An antibody Fv against a bacterial cupin

We start with an antibody Fv that sits across a stretch of strands and neighboring loops on its target, a bacterial cupin. Every structure and every verdict on binding here comes from computation, and none from experiment.

Here is the target: MAKSKVMIDNSRTRVTEWIFEPGEETGQHIHEYDYVVVPMEDGVLKIIDEDGSTTFSELKKGISYFKKKGVNHNVINNNKFPYSFIEIELK

And here is the starting design: VH: QVQLVQSGAEVKKPGASVKVSCKAFGYTFTLGLIHWVRQAPGQGLEWVGWILPLIDETRYAQKFQGRVTMTRDTSISTAYMELSRLRSDDTAVYYCARLVIQPGSLVSSWGQGTMVTVSS VL: DIQMTQSPSSVSASVGDRVTIACQASQYFKNGLNWYQQRPGKAPQLLIYKASNLQSGVPSRFSGSGSGTDFTLTINSLQPEDFATYYCQQNYDDRWTFGGGTKLEIK

The predicted pose of the binder on its target:
């Protein structure tokens, strides 16, 4: 399973680093807050939605993106190398 | 800036195989899916499958299972689609294509197409 | 797999007309429906992504709408350069399925 390291957690935001060895995954989960993802390297994530559909998300270092709360997915490191990204939740 | 450049037209006999190449420019080749789509003369677009070059993972449309093989050579940023046991109804233009739709990144790029003619 | 039913298969219309093309999916899927324009002898070009978003450089006379299983492409003031075939495309599960196409002929 992927590891998480909480870097900031206050009344407005929670900032978490997600760390994956190749093939590691978050497990299926639902996001309770709106959030931003900040890729730390170029890479690929395999995303499995709640209905089992699978897509590949190509991430570029420094190209951040926003997602609304309620996303229900499992995230898998599809790279052949360890991968990490920063997740910024907006309470 | 994303560009996909395909190999030239092919004429084949029924029963033969064809291998079409697609050389990629302007992005990190290993990280993106390359899709293959064909179009018979006067007909619509038909998805053949994709390859993810990073891990040599593929997915094929059921119609092509057992006849199509997608490969890549990451050293030259080139994807390949090989179709075997050709029939006359495999005559089509074959495209490689890249589509990325995500916040901050929108790319739609198609190769110029490769005409494959299967005739006896 | 999701099947895409596109109608009509062809349309003949005059410059300045409003044209609507329909696309219906065989089952619900989240966003990911795209529209392409293909001119004779050319590769398809993306017009609209995620049902309603115009690709950069696409004239504002093109618009897309719909959700769930029913989607439309509208051209509000048809121009001579709009002669082409139009395809809807779903991108569910990274598998692509295209509609059968709509050939737009300008009178």
């Amino acid at each position: 399973m992927a590891k998480s390291k909480v870097m900031i957690d206050n009344s407005r935001t929670r900032v978490t680093e997600w760390i994956f060895e190749p093939g590691e995954e978050t497990g299926q989960h639902i996001h309770e807050y709106d959030y931003v993802v900040v890729p730390m390297e170029d890479g690929v994530l395999k995303i499995i939605d709640e209905d089992g559909s699978t897509t590949f998300s190509e991430l570029k270092k420094g190209i951040s993106y926003f997602k609304k709360k309620g996303v229900n997915h499992n995230v898998i490191n599809n790279n052949k190398f360890p991968y990490s990204f920063i997740e910024i939740e907006l309470k | 800036q994303v560009q996909l450049v395909q190999s030239g037209a092919e004429v084949k006999k029924p029963g033969a195989s064809v291998k079409v190449s697609c050389k990629a420019f302007g992005y990190t080749f290993t990280l993106g899916l390359i899709h293959w789509v064909r179009q018979a003369p006067g007909q619509g677009l038909e998805w053949v499958g994709w390859i993810l070059p990073l891990i040599d993972e593929t997915r094929y449309a059921q119609k092509f299972q057992g006849r199509v093989t997608m490969t890549r050579d990451t050293s030259i940023s080139t994807a390949y689609m090989e179709l075997s046991r050709l029939r006359s109804d495999d005559t089509a233009v074959y495209y490689c294509a890249r589509l990325v739709i995500q916040p901050g990144s929108l790319v739609s790029s198609w190769g110029q197409g490769t005409m494959v003619t299967v005739s006896s | 797999d999701i099947q895409m039913t596109q109608s009509p298969s062809s349309v003949s219309a005059s410059v300045g007309d409003r044209v609507t093309i329909a696309c219906q999916a065989s089952q619900y899927f989240k966003n990911g429906l795209n529209w392409y324009q293909q001119r004779p002898g050319k590769a398809p070009q993306l017009l609209i992504y995620k049902a309603s978003n115009l690709q950069s450089g696409v004239p504002s006379r093109f618009s897309g709408s719909g959700s769930g299983t029913d989607f439309t492409l509208t051209i509000n003031s048809l121009q001579p350069e709009d002669f082409a075939t139009y395809y809807c495309q779903q991108n569910y599960d990274d598998r692509w399925t295209f509609g059968g196409g709509t050939k737009l002929e300008i009178k």

Binder residues carry H: or L: for the heavy or light chain, target residues have no prefix, and numbering is sequential along each chain.

On the heavy side, H:L33, H:W50 and H:L52 gather around F56, with H:L52 also reaching V44. H:L31 lies against D42, G43 and E58, and H:I55 against K80. From CDR-H3, H:R98 forms a salt bridge with E58, H:Q102 hydrogen-bonds to S57 and the E58 backbone, and H:P103 rests on Y65. On the light side, L:K30 pairs with D49, while L:Y92, L:D93 and L:D94 make hydrogen bonds along the stretch from D51 to F56.

1. H:L33V + H:L54I + H:I101E is worth a look, because it improves predicted binding. H:V33 keeps the contact with F56, and H:I54 settles against F81, where leucine only grazed V44 and N79. H:I101 had no steady partner, but glutamate hydrogen-bonds to T55, pairs backbones with F56, touches S57 and forms a salt bridge with K67. That polar fit plausibly helps, though the mutations aren't separated. All three carry forward in the current lead.

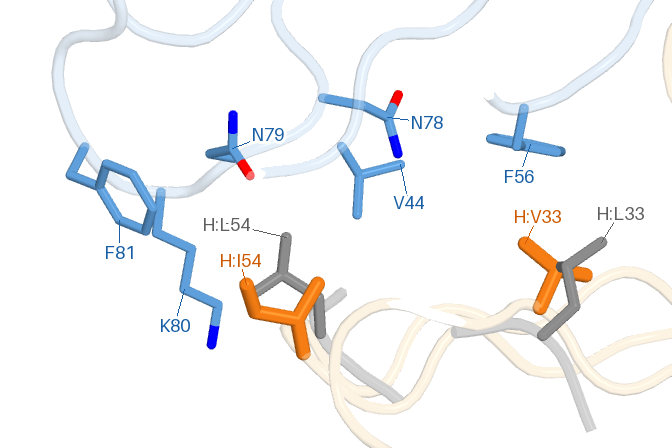
H:L54I and H:L33V are shown with old side chains gray, new ones orange, and target residues, including V44, F56 and F81, blue. These views use one predicted model apiece and draw its polar contacts as dashes; only those that persist from model to model count as bonds in the text.

2. The modeled complex suggests that H:G32D + H:L106F + L:Y28N, versus the current lead, greatly loosens binding. The original residues only brush E58, T55 and D51, respectively. The candidate has no reliable placement, so repulsion between H:D32 and E58 is only a guess.

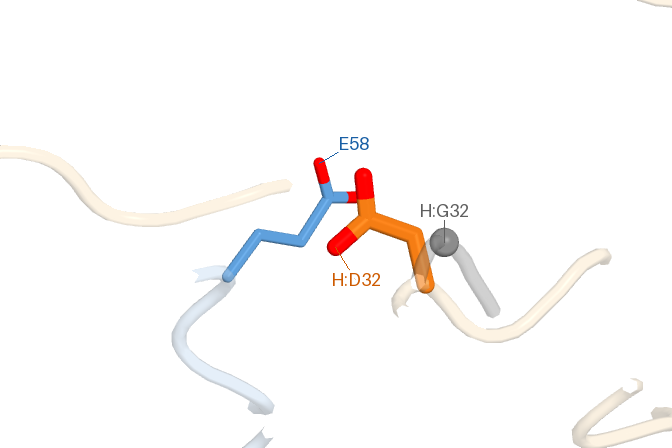
H:G32D is laid onto the earlier design's pose beside E58.

3. L:F29H + L:K30R + L:N91L appears detrimental to predicted binding. Arginine preserves the salt bridge that L:K30 makes with E50 in the current lead. But positions L:29, L:30 and L:92 all fit less closely against D51, L:L91 lacks asparagine's hydrogen bonds to the T54 backbone, and H:E101 lets go of F56 and S57. The grip seems to slacken along the whole strand.

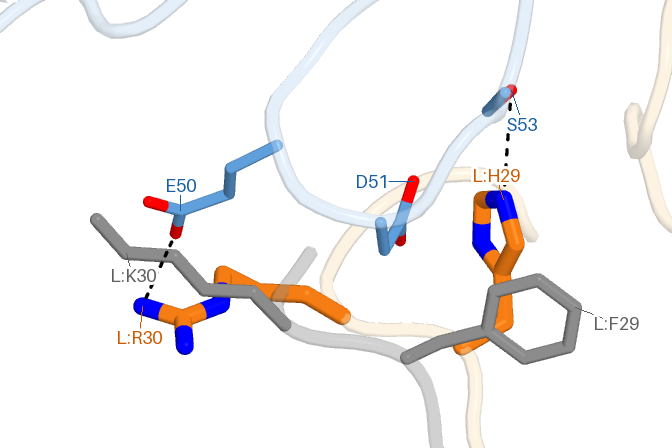
L:K30R and L:F29H appear with E50, D51 and S53.

4. After H:Y27R + H:G32R + H:L52Q, the binder is expected to bind far more loosely. H:Y27 and H:G32 skimmed E58, and H:L52 lay against V44. No dependable pose emerges. Arginine might complement E58 in charge, but it may be too bulky at H:32, and glutamine puts a polar group at a hydrophobic contact.

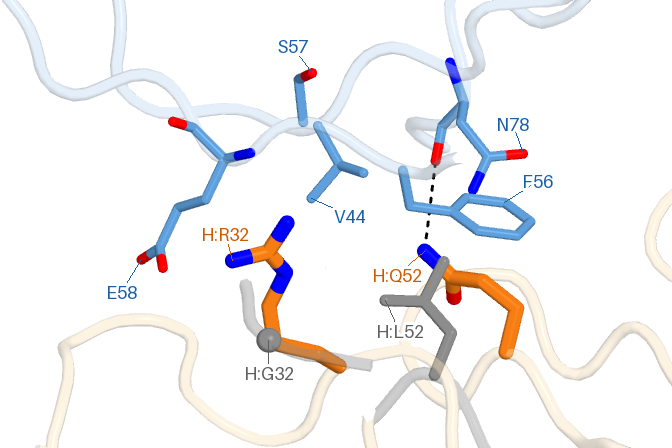
H:L52Q and H:G32R are shown with V44, F56 and E58.

5. H:G32S + H:V100M deserves a look, because it greatly improves predicted binding. Serine, like glycine, only grazes E58. Valine reached E58 alone, whereas the longer, flexible methionine lies along F56, S57 and E58. H:L52 also regains F56, and H:E101 adds a backbone hydrogen bond with E58. The contacts point to methionine, though serine may contribute. This candidate becomes the current lead.

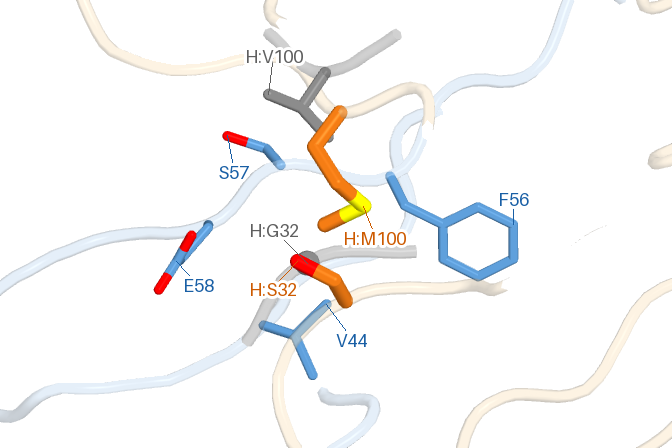
H:V100M and H:G32S appear with F56, S57 and E58.

6. Modeling suggests that H:P103G + L:F29V loosens binding sharply against the current lead. Proline rested on Y65, and phenylalanine lightly touched D51 and S53. Both mutations remove a ring, which could alter how these loops are supported, but the pose is too uncertain to tell.

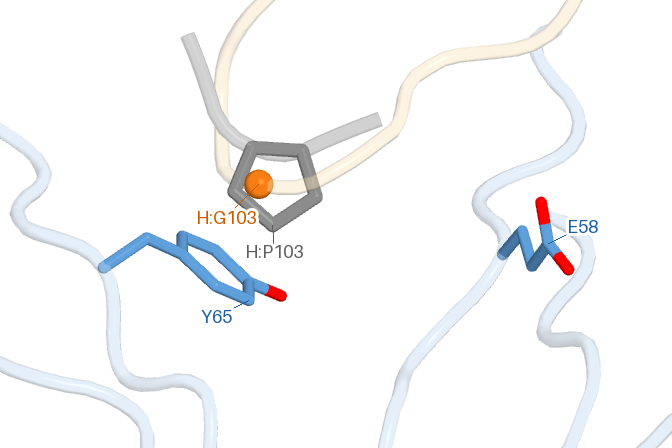
H:P103G is shown with E58 and Y65.

7. H:I55D + L:K30E + L:D94E appears highly detrimental to computed binding. H:I55 lay along N78, N79 and K80, L:K30 paired with E50, and L:D94 with K46. We have no trustworthy new contacts. One suspect is the charge reversal at L:30, which would put an acid beside E50 and D51.

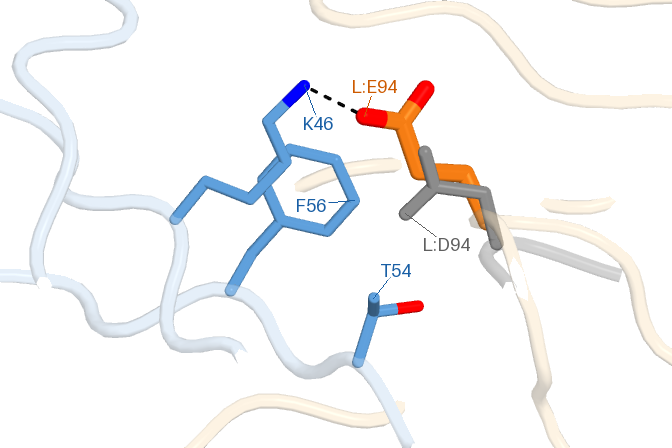
L:D94E appears with K46, T54 and F56.

8. After L:G32T + L:D93L + L:D94S, predicted binding is much looser. Threonine gains a hydrogen bond to S53, and leucine keeps the backbone pairing with G52. But serine cannot replace the salt bridge to K46, L:K30 loses its bridge to E50, and L:K50 comes near the similarly charged K67. These electrostatic costs may outweigh the added contacts.

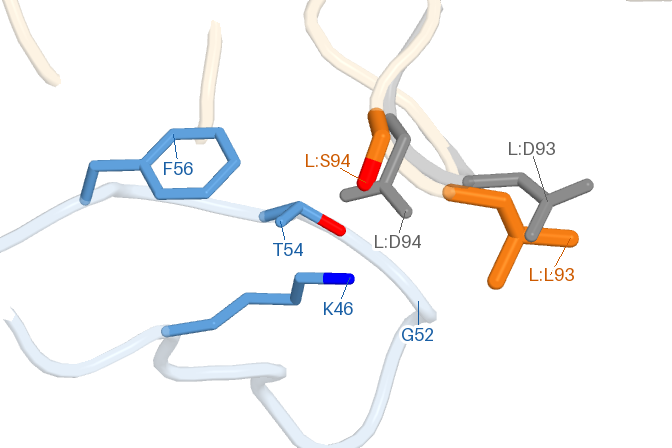
L:D94S and L:D93L are shown with K46, G52 and T54.

9. H:E101N + L:Q55A + L:D93G is worth a look, because it severely impairs predicted binding. Position L:55 has no steady target contact either way, and L:G93 still pairs with G52. H:N101 hydrogen-bonds to T55 but gives up glutamate's backbone bonds with F56 and E58 and its contact with S57. That is the clearest loss, although glycine could also make CDR-L3 floppier.

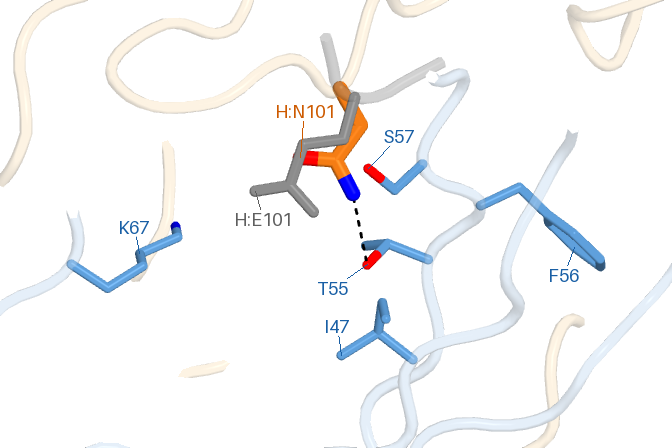
H:E101N appears with T55, F56, S57 and K67.

10. The modeled complex suggests that H:W50F + L:F29Y + L:N91Y greatly weakens binding. H:F50 still meets F56, with a smaller ring, and L:Y29 stays peripheral. L:Y91 spreads over S53 to T55 and keeps the backbone pairing with T54, but loses asparagine's side-chain hydrogen bond there. L:D94 also sits less snugly against K46. These modest changes don't fully explain so large a drop.

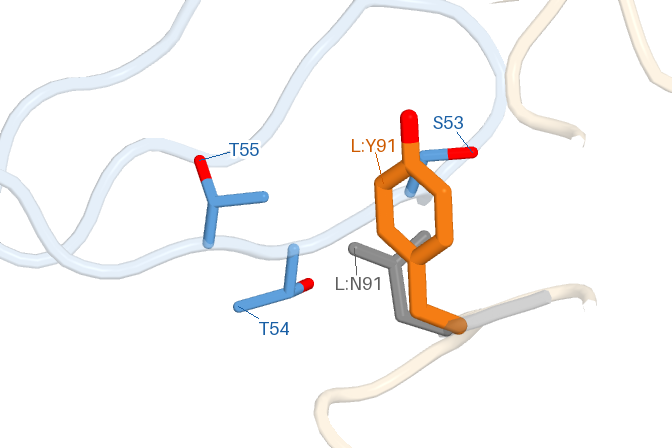
L:N91Y is shown with S53, T54 and T55.

11. H:R98Y + L:K30T + L:Y92S appears very damaging to predicted binding. It removes the positive charges that paired with E58 and E50, along with the ring that covered D51 and G52. The candidate can't be placed with confidence, but a poorer match to this acidic surface is a reasonable inference.

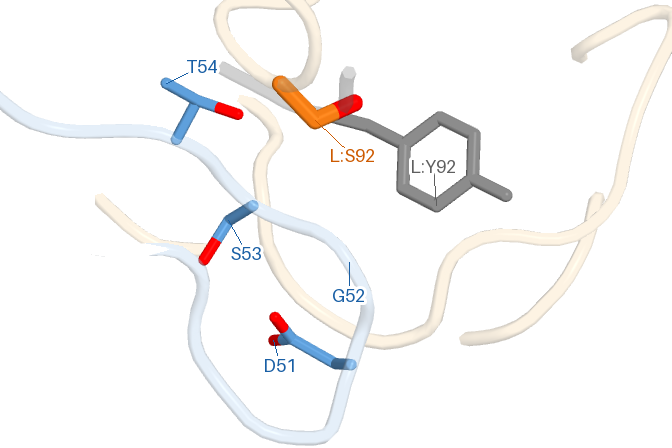
L:Y92S appears with D51, G52, S53 and T54.

12. After H:I55T + H:M100D + L:D94F, the binder is predicted to hold far more weakly. Its position is unresolved, so we reason from the old contacts. Threonine offers less surface to N78 through K80, aspartate puts an acid where methionine lay beside F56 and E58, and phenylalanine cannot form a salt bridge with K46. Any of these could matter.

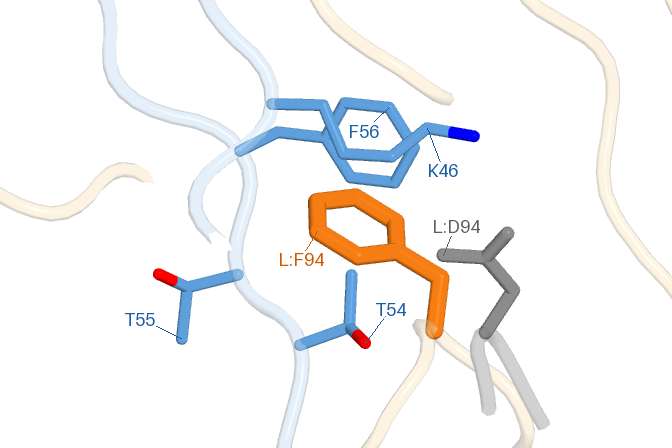
L:D94F is laid onto the earlier design's pose near K46, T54 and F56.

13. H:M100I + H:P103G + L:N31Y merits a look, because it leaves predicted binding about where it was. Isoleucine covers F56 to E58 as methionine did. Glycine largely releases Y65, while L:Y31 turns a faint touch on D51 into a hydrogen bond from its own backbone. Gains and losses may balance, and the current lead stays. Tolerance of H:P103G here casts suspicion on L:F29V in candidate 6.

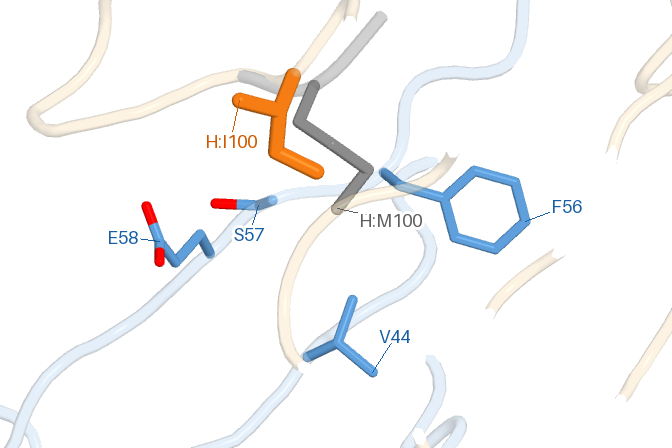
H:M100I is shown with V44, F56, S57 and E58.

14. Modeling suggests that H:M100V + L:N31K + L:D93G, versus the current lead, greatly loosens binding. L:K31 gains a backbone hydrogen bond to D51, and L:G93 keeps its bond with G52. Valine, however, retreats to E58 alone, and H:L52 loses F56. This mirrors candidate 5 and suggests that reach at H:100 matters, though L:D93G, shared with candidate 9, may also cost something.

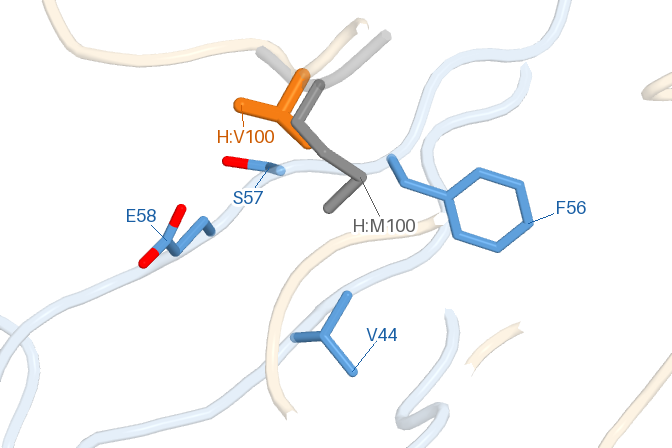
H:M100V appears with V44, F56, S57 and E58.

15. H:M100I + H:P103G + L:Q55A appears inconsequential for predicted binding. Again isoleucine spans F56 to E58 and glycine only skims Y65, while L:A55, like glutamine, has no steady partner. Isoleucine seems a workable substitute for methionine, but nothing carries forward.

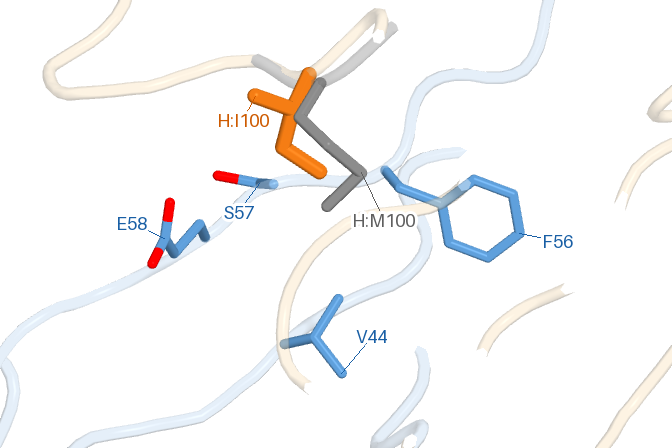
H:M100I is drawn beside V44, F56, S57 and E58.

16. After H:S32D + H:V33T, the binder is expected to bind much more loosely. Serine grazed E58 and valine touched F56, and now no credible pose is found. As in candidate 2, aspartate may repel E58. Threonine also swaps a methyl for a hydroxyl beside the F56 ring, probably a poor trade.

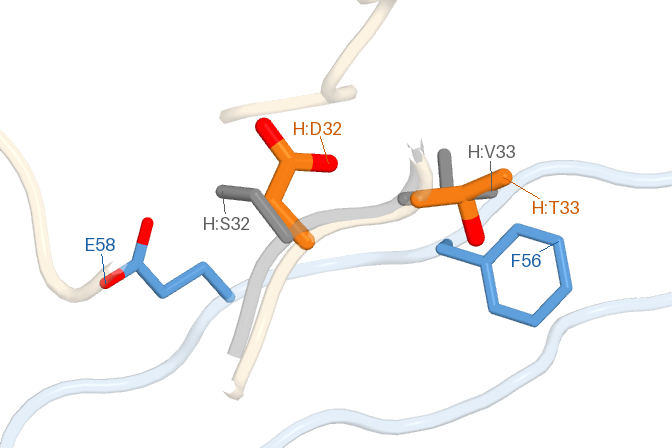
H:V33T and H:S32D are shown with F56 and E58.

17. H:I55N + H:P103G + L:N31Y is worth a look, because it improves predicted binding. Where isoleucine lay along N78 to K80, asparagine hydrogen-bonds to the N78 backbone and still touches K80. H:G103 eases off Y65, the neighboring H:G104 backbone bonds to K67, and the L:Y31 backbone bonds to D51, though H:R98 loses its bridge to E58. Candidate 13 had the latter two mutations without a gain, which points to H:I55N, but it also differed at H:100. All three enter the current lead.

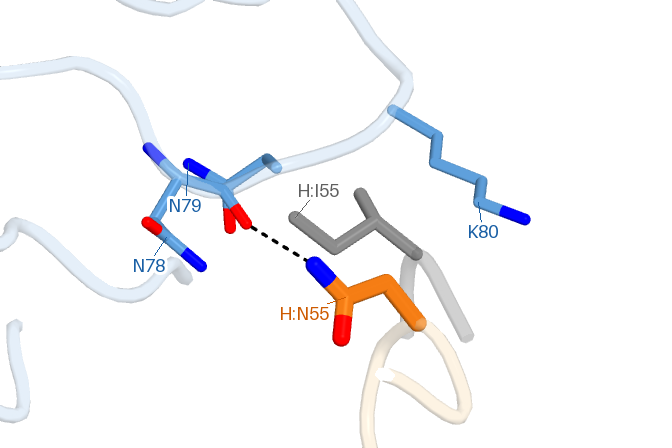
H:I55N appears with N78, N79 and K80.

18. The modeled complex suggests that L:Y92F + L:D93P + L:D94N greatly loosens binding. Phenylalanine keeps G52 but loses D51. Proline, which has no backbone NH, drops the pairing with G52, and neutral asparagine holds T54 but loses the salt bridge to K46. The bridge from H:R98 to E58 returns, apparently without making up the difference.

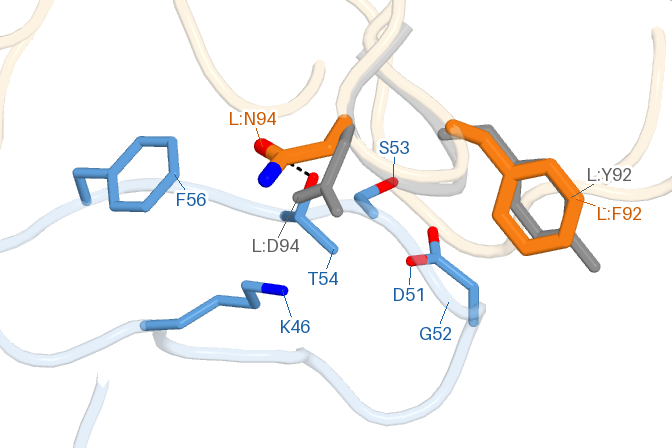
L:D94N and L:Y92F are shown with K46, D51, G52 and T54.

The best design overall is candidate 17, predicted to bind far better than the start and modeled with a confident interface. It carries H:G32S + H:L33V + H:L54I + H:I55N + H:V100M + H:I101E + H:P103G + L:N31Y.

Here is its sequence: VH: QVQLVQSGAEVKKPGASVKVSCKAFGYTFTLSVIHWVRQAPGQGLEWVGWILPINDETRYAQKFQGRVTMTRDTSISTAYMELSRLRSDDTAVYYCARLMEQGGSLVSSWGQGTMVTVSS VL: DIQMTQSPSSVSASVGDRVTIACQASQYFKYGLNWYQQRPGKAPQLLIYKASNLQSGVPSRFSGSGSGTDFTLTINSLQPEDFATYYCQQNYDDRWTFGGGTKLEIK

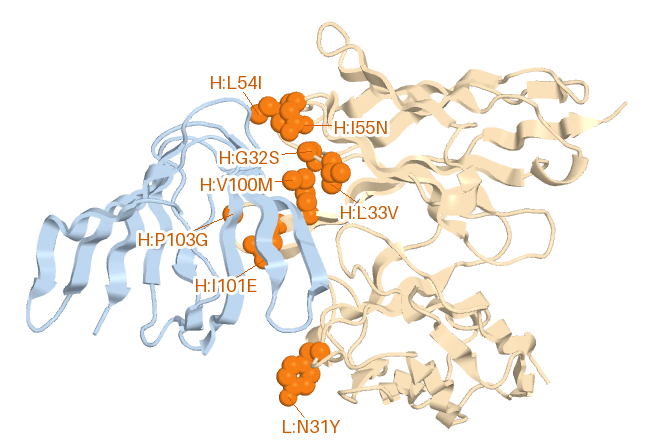
The whole final complex shows the target in pale blue, the binder in pale orange, and side chains that differ from the start as orange spheres.

So what does this target want? Mutations came in groups, so each preference is an inference. The predictions favor hydrophobic cover for F56, V44 and F81, supplied by H:V33, H:W50, H:L52 and H:I54, with methionine or isoleucine at H:100 reaching from F56 to E58. Around that center they favor polar partners: glutamate at H:101, pairing with the strand backbone and K67, and asparagine at H:55 for the N78 backbone. On the light chain they favor a positive charge at L:30 facing E50 and D51, asparagine at L:91 for the T54 backbone, tyrosine at L:92 over D51 and G52, and aspartate at L:94 for K46.

They argue against acids at H:32, H:100 or L:30, beside the target's own acids, and against polar replacements around F56 and V44. They also favor keeping H:32 small and neutral, and keeping proline out of L:93, whose backbone pairs with the target's strand.